# Fitting an antibody to the immunity protein Imm1

A tryptophan sits on one strand of Imm1, an immunity protein from Eubacteriales, at a site where greasy side chains mingle with glutamates. Our binder is an antibody Fv, with a heavy chain (HC) and a light chain (LC), each numbered sequentially.

The target, possibly one domain of the full protein: MLVCANNGNFPANDKDELKTALNAACGEIWLGEGTDSYPCMAILCCEDGASINYFESEGGTAYVSIGDKTRHGTIDVNIDGEVYQLSRGQIVPEEKILEIAEAFMNEMKLPECVEWEKI

The starting design: VH: EVQLVQSGAEVKKPGESLKISCKGSGYSFTLYSIGWVRQMPGKGLEWMGVILPYYDNKRYSPSFQGQVTISADKSISTAYLQWSSLKASDTAMYYCARSLWKGDSFMGPAGLAVWGKGTTVTVSS VL: QSVLTQPPSASGTPGQRVTISCSGSSSNTGGYTFYWYQQLPGTAPKLFIYRDDERPSGVPDRFSGSKSGTSASLAISGLRSEDEADYYCAAREPNRRKGVFGTGTKVTVL

Modelled complex:
């Protein structure tokens, strides 16, 4: 597993390494077997959690995380001067991020510990 | 046939607002990102930002953050680029382009497969 | 922001081979995935090469792409007058968000 971020790439082969890599990673975070591999997962952190996207294959099925469906509107996330406007309903709690990332690392498929919306 | 049809040429004065459109047809409009690209007269291509119409998810280039608004109306399969107050320096050709693959809300300049013909915007006194 | 540098111009006579370079650097480790666009005078850009060396349907096989690390090349074999255009590279970085268009190359057929 490789944790790719704006400030570098961080290998992770178990839960402790994954936690260390996610803590070291800054900006837009991508998880995969390599830097241009599938499946892959994108993590966009904000003040109250993260929006998570899963890509099964190039040109294949994509998914976005479902957080609190009762939340409406958008949240702005600034990454290296680029502003992302993300739907608040996609944001999963901070405590779920490691659980989702670990499930992906261990099984290399769509994690079942969170709800997803298929795109 | 996948097509992007852009609105017609615009001649405006500084300080005026403008909203130009990009209507997609021949594919599932909401599932593919639409990016906007500026080309100033005699200059190269500049990526402005992207929208995935399925969600209200957008990304803007730092050079265009706060300068334009990107939006979409899913009911009529149309993306928009909008200025609240035009400047003479906004005089350019504006292209919309669809991503190569569905579900890519992170699209940048790479992977723009289907292009509109462009909308010429002229801003002069 | 990343910069993809191309020569401002390239030229050849009909039937010759012209090669256009695209040079980048990355603050992240890993390679680029390169894309090439042709823009004929007065028209929208058209995707000519994707994923370093693949051609969309309808693009002649005399157009070819290659990659070495953070650099790429577009080669035009059997140059024809209709190939006179601007050519832009673009790259998808490992994080898939950091990319720009290349600076552009005007190809002239003499």
């Amino acid at each position: 597993m490789l944790v790719c971020a704006n400030n570098g790439n961080f290998p992770a082969n178990d839960k402790d390494e994954l936690k260390t890599a996610l803590n070291a990673a800054c900006g837009e975070i991508w998880l995969g077997e390599g830097t241009d591999s599938y499946p892959c997962m994108a993590i966009l952190c904000c003040e109250d959690g993260a929006s998570i996207n899963y890509f099964e294959s190039e040109g294949g099925t994509a998914y976005v995380s479902i957080g609190d469906k009762t939340r409406h509107g958008t949240i702005d996330v600034n990454i290296d001067g680029e502003v992302y406007q993300l739907s608040r309903g996609q944001i999963v709690p901070e405590e779920k991020i490691l659980e989702i990332a670990e499930a992906f690392m261990n099984e290399m498929k769509l994690p079942e510990c969170v709800e997803w919306e298929k795109i | 046939e996948v097509q992007l049809v852009q609105s017609g040429a615009e001649v405006k004065k500084p300080g005026e607002s403008l909203k130009i459109s990009c209507k997609g047809s021949g594919y599932s409009f909401t599932l593919y990102s639409i990016g906007w690209v500026r080309q100033m007269p005699g200059k190269g291509l500049e990526w402005m930002g992207v929208i995935l119409p399925y969600y209200d998810n957008k990304r803007y280039s730092p050079s265009f953050q706060g300068q334009v608004t990107i939006s979409a109306d899913k009911s009529i399969s149309t993306a928009y680029l909008q200025w609240s107050s035009l400047k003479a320096s906004d005089t350019a050709m504006y292209y919309c382009a669809r991503s190569l693959w569905k579900g890519d809300s992170f699209m940048g300049p790479a992977g723009l497969a289907v292009w509109g013909k462009g909308t010429t915007v002229t801003v002069s006194s | 922001q990343s910069v993809l540098t191309q020569p401002p111009s390239a030229s050849g006579t009909p039937g010759q081979r012209v090669t256009i370079s695209c040079s980048g650097s990355s603050s992240n480790t890993g390679g680029y995935t390169f894309y090439w666009y042709q823009q004929l005078p007065g028209t929208a850009p058209k995707l000519f090469i994707y994923r370093d060396d693949e051609r969309p349907s309808g693009v002649p096989d005399r157009f070819s792409g290659s990659k070495s690390g953070t650099s790429a090349s577009l080669a035009i074999s059997g140059l024809r007058s209709e190939d006179e255009a601007d050519y832009y590279c673009a790259a998808r970085e490992p994080n898939r968000r950091k990319g720009v268009f290349g600076t552009g190359t005007k190809v002239t057929v003499l």

Every structure and every effect on binding here comes from computation, not experiment. Each variant is compared with the working design, the best one up to that point.

## The target's tail and central patch

HC Tyr55 lies against target Val64 and hydrogen-bonds to Glu117, while HC Lys102 grazes target Gly60 and Ile119. Is there any binding penalty from Tyr55 to Phe with Lys102 to Arg?

None; the prediction is a bonus, and this becomes the working design. Phe55 gives up the hydrogen bond but adds contact with Ile119, and Arg102 bonds to that residue's backbone. A closer hold on the target's tail may explain the gain.

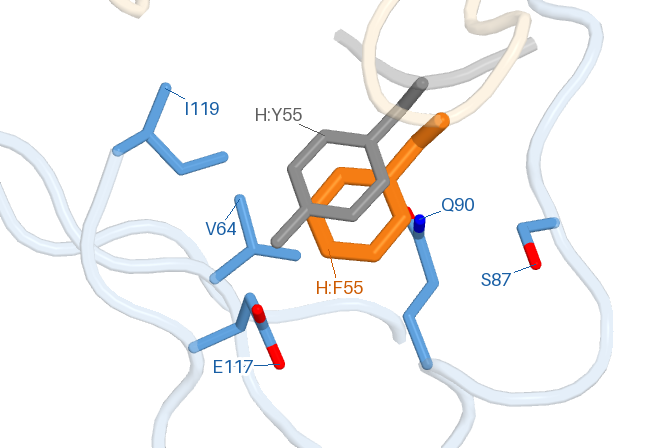
HC Tyr55 to Phe, with the old side chain gray, the new one orange, and target residues including Val64, Glu117 and Ile119 blue. Each close-up shows one of several predicted models, with close polar atoms joined by dashes; the discussion ignores those that don't recur across predictions.

HC Leu52 brushes target Ile119, and LC Arg96 skims target Asn6, Glu28 and Trp30. How does binding shift, if at all, with Leu52 to Ile and Arg96 to His?

Predicted binding hardly shifts, so the working design stays. Ile52 remains peripheral, His96 settles against Asn6, and HC Tyr60 picks up target Gln85. Neither old side chain seems to have been contributing much.

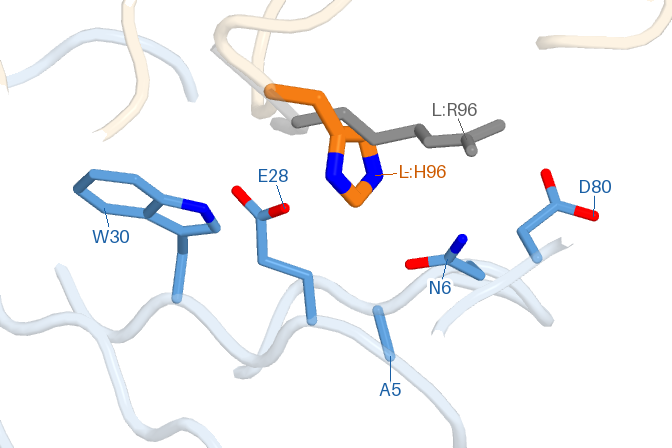
LC Arg96 to His, near target Asn6, Glu28 and Trp30.

HC Phe106 nestles among target Glu28, Trp30, Ala42, Leu44, Asn53, Phe55 and Tyr84, and LC Asn95 rests on target Cys4. Does Phe106 to Tyr with Asn95 to Ser help or hurt?

It hurts in the model, and is set aside. Tyr106 hydrogen-bonds to Asn53 but loses target Phe55, while Ser95 adds target Ala5. A hydroxyl may be unwelcome in this largely greasy patch, though the two mutations aren't separated.

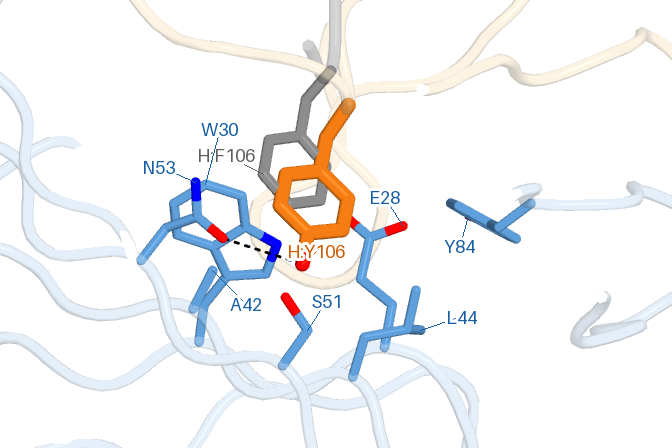
HC Phe106 to Tyr, among target residues including Trp30, Leu44 and Asn53.

HC Tyr54 hydrogen-bonds to target Glu117 and leans on Ile119. HC Gly103 and Asp104 both brush target Phe55, with Gly103 also near Ala62 and Ile119. Is there a cost to Tyr54 to Trp, Gly103 to Thr and Asp104 to Pro together?

Yes, a large predicted one, and the complex can't be modelled reliably. Losing the tyrosine hydroxyl could matter, as could stiffening the HC's third binding loop.

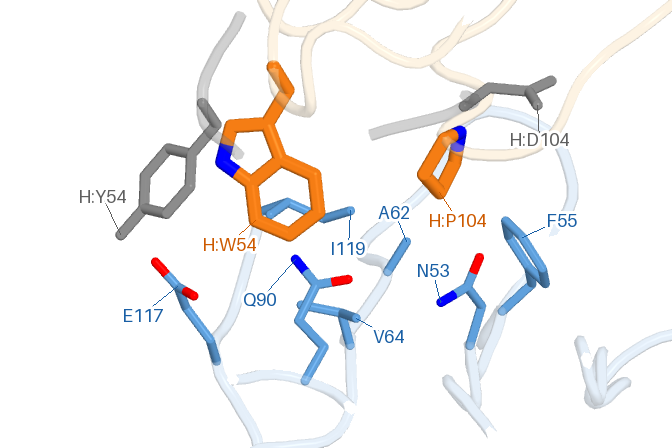
HC Tyr54 to Trp and Asp104 to Pro, with target Phe55, Glu117 and Ile119.

## The strand around Gln85 and the acidic rim

HC Asn57 touches target Leu86 and hydrogen-bonds to Gln90 and the Ser87 backbone. HC Lys58 bonds to target Gln85, partly backbone to backbone, and LC Asn95 still rests on Cys4. Which way does binding move with Asn57 to Phe, Lys58 to Ile and Asn95 to Ser?

Sharply upward, by the prediction, and all three enter the working design. Phe57 trades hydrogen bonds for contact with target Leu44, Tyr84 and Leu86, while HC Phe106 lets go of Tyr84. Ile58 keeps the backbone pairing, and Ser95 bonds to target Trp30 and Thr35. HC Asp56 also gains a backbone bond to Gln85, and HC Arg59 a salt bridge to target Glu28.

Covering greasy surface with a ring, next to a strand-favoring isoleucine, plausibly helps. Ser95 also appeared in a losing variant, and no single mutation can claim the credit.

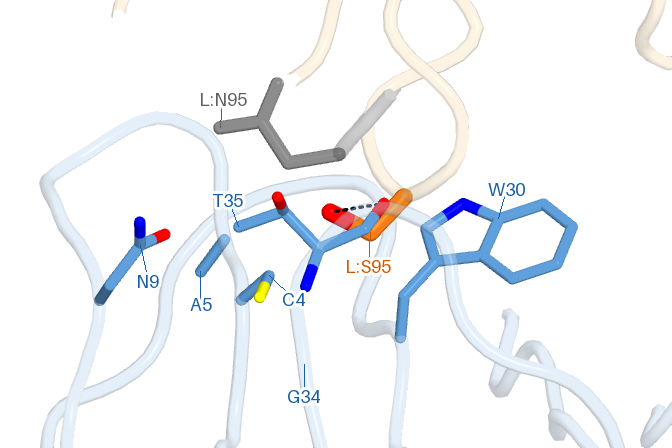
LC Asn95 to Ser, beside target Cys4, Trp30 and Thr35.

LC Arg51 forms a salt bridge with target Glu58, LC Arg96 hovers near target Asn6 and Trp30, and HC Tyr54 holds Glu117. Do Arg51 to Asn, Arg96 to Met and Tyr54 to Lys make things better or worse?

Far worse, as computed, with no trustworthy placement of the binder. Two polar anchors change at once, and lysine's charge, though complementary to Glu117, doesn't rescue the combination.

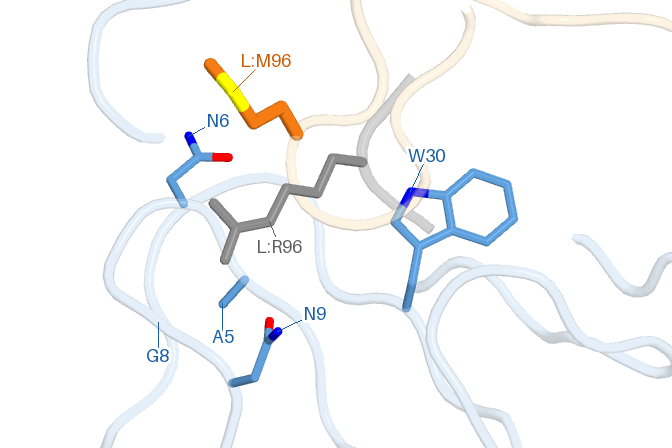
LC Arg96 to Met, with the variant laid onto the earlier pose near target Asn6 and Trp30.

HC Arg59 pairs with target Glu28 and lies against Tyr84. LC Ser95 bonds to target Trp30 and Thr35, and LC Arg97 leans on Trp30. Does binding pay for Arg59 to Ile, Ser95 to Asp and Arg97 to Val?

It is predicted to pay heavily, and the binder docks differently. Ile59 only skims target Ile79, Asp80 and Tyr84, Val97 meets Asp80, and Asp95 finds no lasting partner. Removing two positive charges and adding a negative one probably suits this acidic surface poorly.

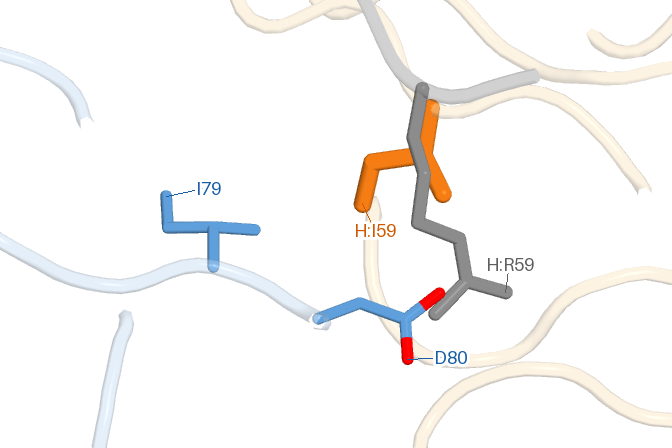
HC Arg59 to Ile, with the old binder laid onto the new pose near target Ile79 and Asp80.

HC Ile58 pairs its backbone with target Gln85, and HC Gly103 sits close to target Phe55, Ala62 and Ile119. What happens to binding with Ile58 to His and Gly103 to Met?

Predicted binding falls steeply, and no dependable pose emerges. Histidine may support the pairing less well, or position 103 may have no room for a side chain.

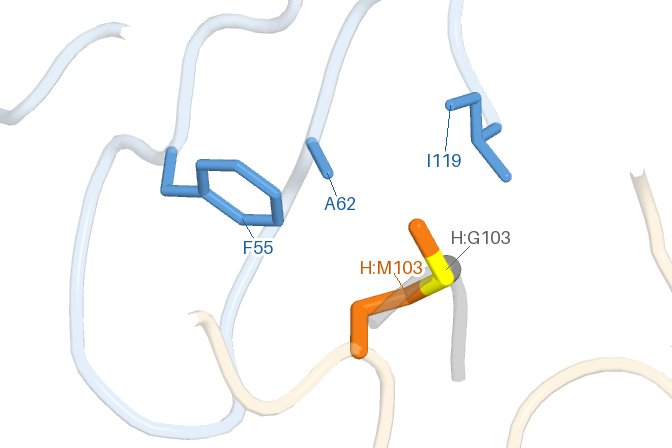
HC Gly103 to Met, near target Phe55, Ala62 and Ile119.

With HC Ile58 on target Gln85 and LC Arg51 on target Glu58, does Ile58 to Met plus Arg51 to Ser help or hurt?

It hurts badly in the prediction, and the binder takes another pose. Met58 merely grazes target Glu82, and Ser51 makes no stable contact. Both the Gln85 pairing and the salt bridge are gone, and either loss could be responsible.

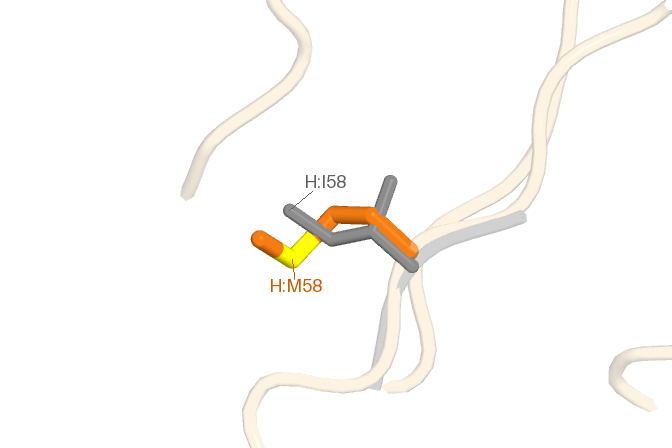
HC Ile58 to Met, with the old binder laid onto the new pose and no target residue close enough to draw.

## Around the edges of the site

HC Leu31 brushes target Ile119, LC Arg92 brushes target Tyr38 and Glu58, and LC Arg51 holds its salt bridge. Any penalty from Leu31 to Met, Arg92 to Tyr and Arg51 to Lys?

Yes, a severe one is computed, and the pose is uncertain. Lysine keeps the charge but lacks arginine's forked head, which may matter to Glu58. The other two mutations cloud that reading.

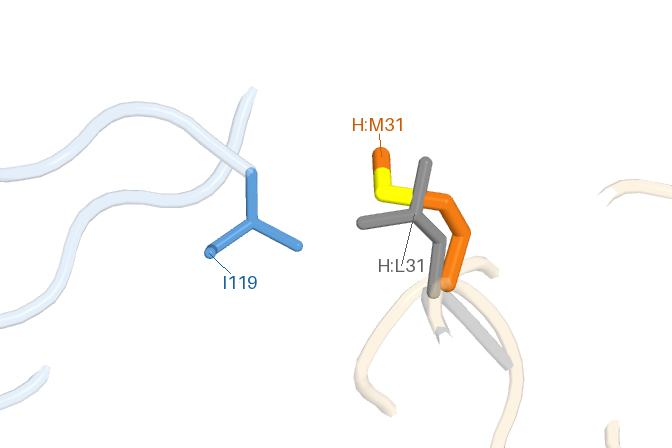
HC Leu31 to Met, with the variant laid onto the earlier pose beside target Ile119.

HC Asp56 hydrogen-bonds through its backbone to target Gln85, while LC Arg96 loosely borders Asn6, Glu28 and Trp30. Where does binding go with Asp56 to Tyr and Arg96 to Asp?

Far downward in the model, with a different docking arrangement. Tyr56 just reaches target Glu58 and Gly59, and Asp96 holds nothing consistently. Since histidine was tolerated at 96, the trouble may be a negative charge near Glu28, or a disturbed loop at 56.

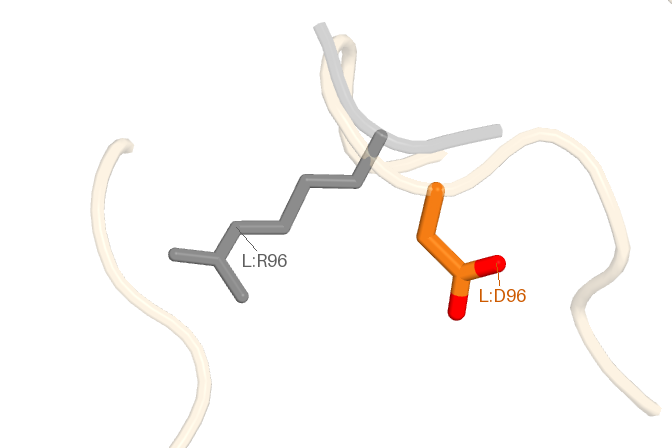
LC Arg96 to Asp, with the old binder laid onto the new pose and no target residue within drawing range.

HC Tyr54 contacts target Glu117 and Ile119, and LC Tyr35 lightly touches target Glu58. Is Tyr54 to Phe with Tyr35 to Pro a help or a hindrance?

A major hindrance, says the prediction. In a new pose, Phe54 lies against target Asn53, Phe55 and Ile119, and Pro35 has no settled contact. Phenylalanine can't hydrogen-bond to Glu117, though proline could equally be distorting the LC loop.

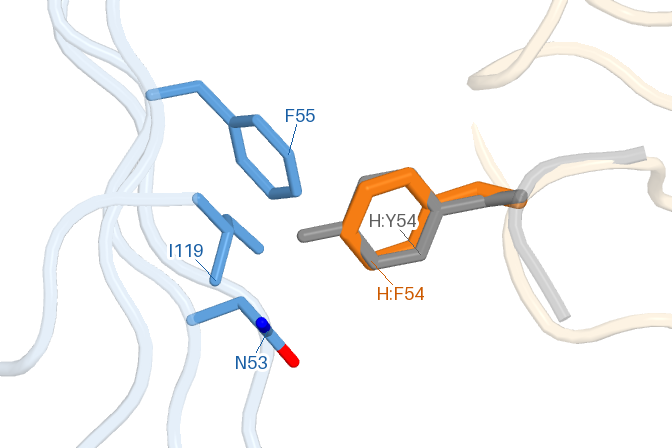
HC Tyr54 to Phe, with the old binder laid onto the new pose near target Asn53, Phe55 and Ile119.

LC Gly30 has no regular partner, LC Arg97 rests on target Trp30, and HC Ile58 pairs with target Gln85. Do Gly30 to Leu, Arg97 to Asn and Ile58 to Leu carry a penalty?

Yes, a large modelled penalty. The pose slips, and none of the new residues keeps hold of the target. HC Arg59 loses Glu28, and HC Gln65 loses its bonds to target Gly81 and Val83. Leucine lacks isoleucine's branch next to the backbone, which may help brace the pairing, although the original lysine managed to pair without it.

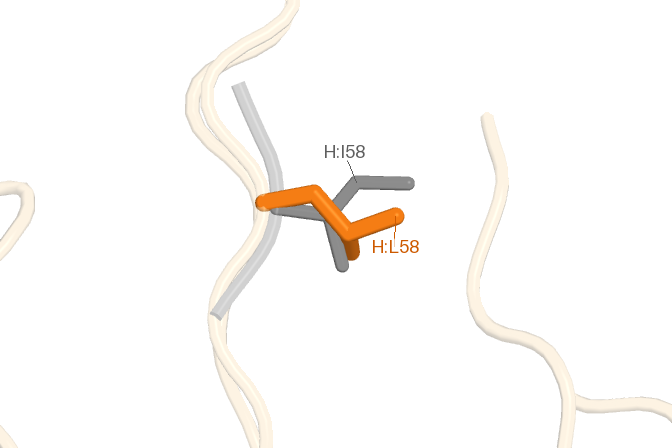
HC Ile58 to Leu, with the old binder laid onto the new pose and no target residue near enough to show.

HC Phe55 lies against target Val64, Gln90, Glu117 and Ile119, and HC Trp101 covers target Glu58 and Gly59. How does binding respond to Phe55 to Thr and Trp101 to Ser?

It is predicted to rise, making this the working design. Thr55 keeps Ile119 and makes a backbone hydrogen bond to Gln90. Ser101 only brushes Gly59, and HC Asp104 loses contact with target Phe55. The contacts don't readily explain the gain, but neither ring seems essential.

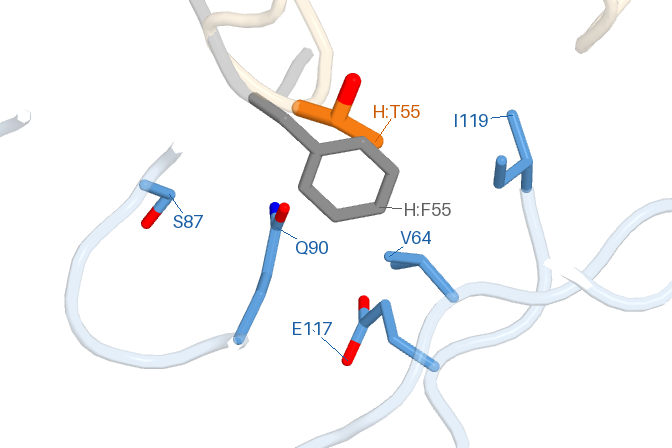
HC Phe55 to Thr, with target Val64, Gln90, Glu117 and Ile119.

## What Imm1 asks of a binder

The best design overall carries HC Thr55, Phe57, Ile58, Ser101 and Arg102, plus LC Ser95. Its interface is modelled confidently, and its predicted binding is far better than at the start.

Its sequence: VH: EVQLVQSGAEVKKPGESLKISCKGSGYSFTLYSIGWVRQMPGKGLEWMGVILPYTDFIRYSPSFQGQVTISADKSISTAYLQWSSLKASDTAMYYCARSLSRGDSFMGPAGLAVWGKGTTVTVSS VL: QSVLTQPPSASGTPGQRVTISCSGSSSNTGGYTFYWYQQLPGTAPKLFIYRDDERPSGVPDRFSGSKSGTSASLAISGLRSEDEADYYCAAREPSRRKGVFGTGTKVTVL

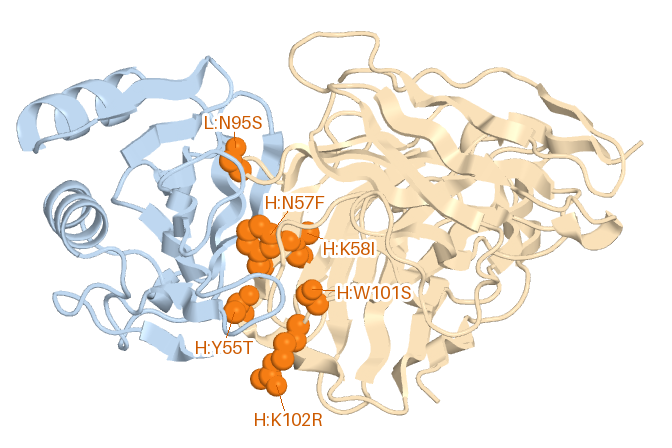
The whole final complex, with the target pale blue, the binder pale orange and side chains that differ from the start as orange spheres.

The predictions favor phenylalanines at HC 106 and 57, covering the greasy patch around target Trp30, Leu44 and Leu86. Alongside, they favor backbone pairing with target Val83 and Gln85, through HC Tyr60 and Ile58.

Around that core, they favor arginines at HC 59 and LC 51 for target Glu28 and Glu58, and tyrosine at HC 54 for Glu117. HC Arg102 holds the backbone of target Ile119, and a small serine at LC 95 fits against Thr35. HC 55 and 101 can be small and polar.

They argue against a hydroxyl at HC 106, replacing HC Gly103 or Ile58, removing the polar anchors, and adding acids at LC 95 or 96. Every variant changed several residues, so these preferences are inferred from combinations.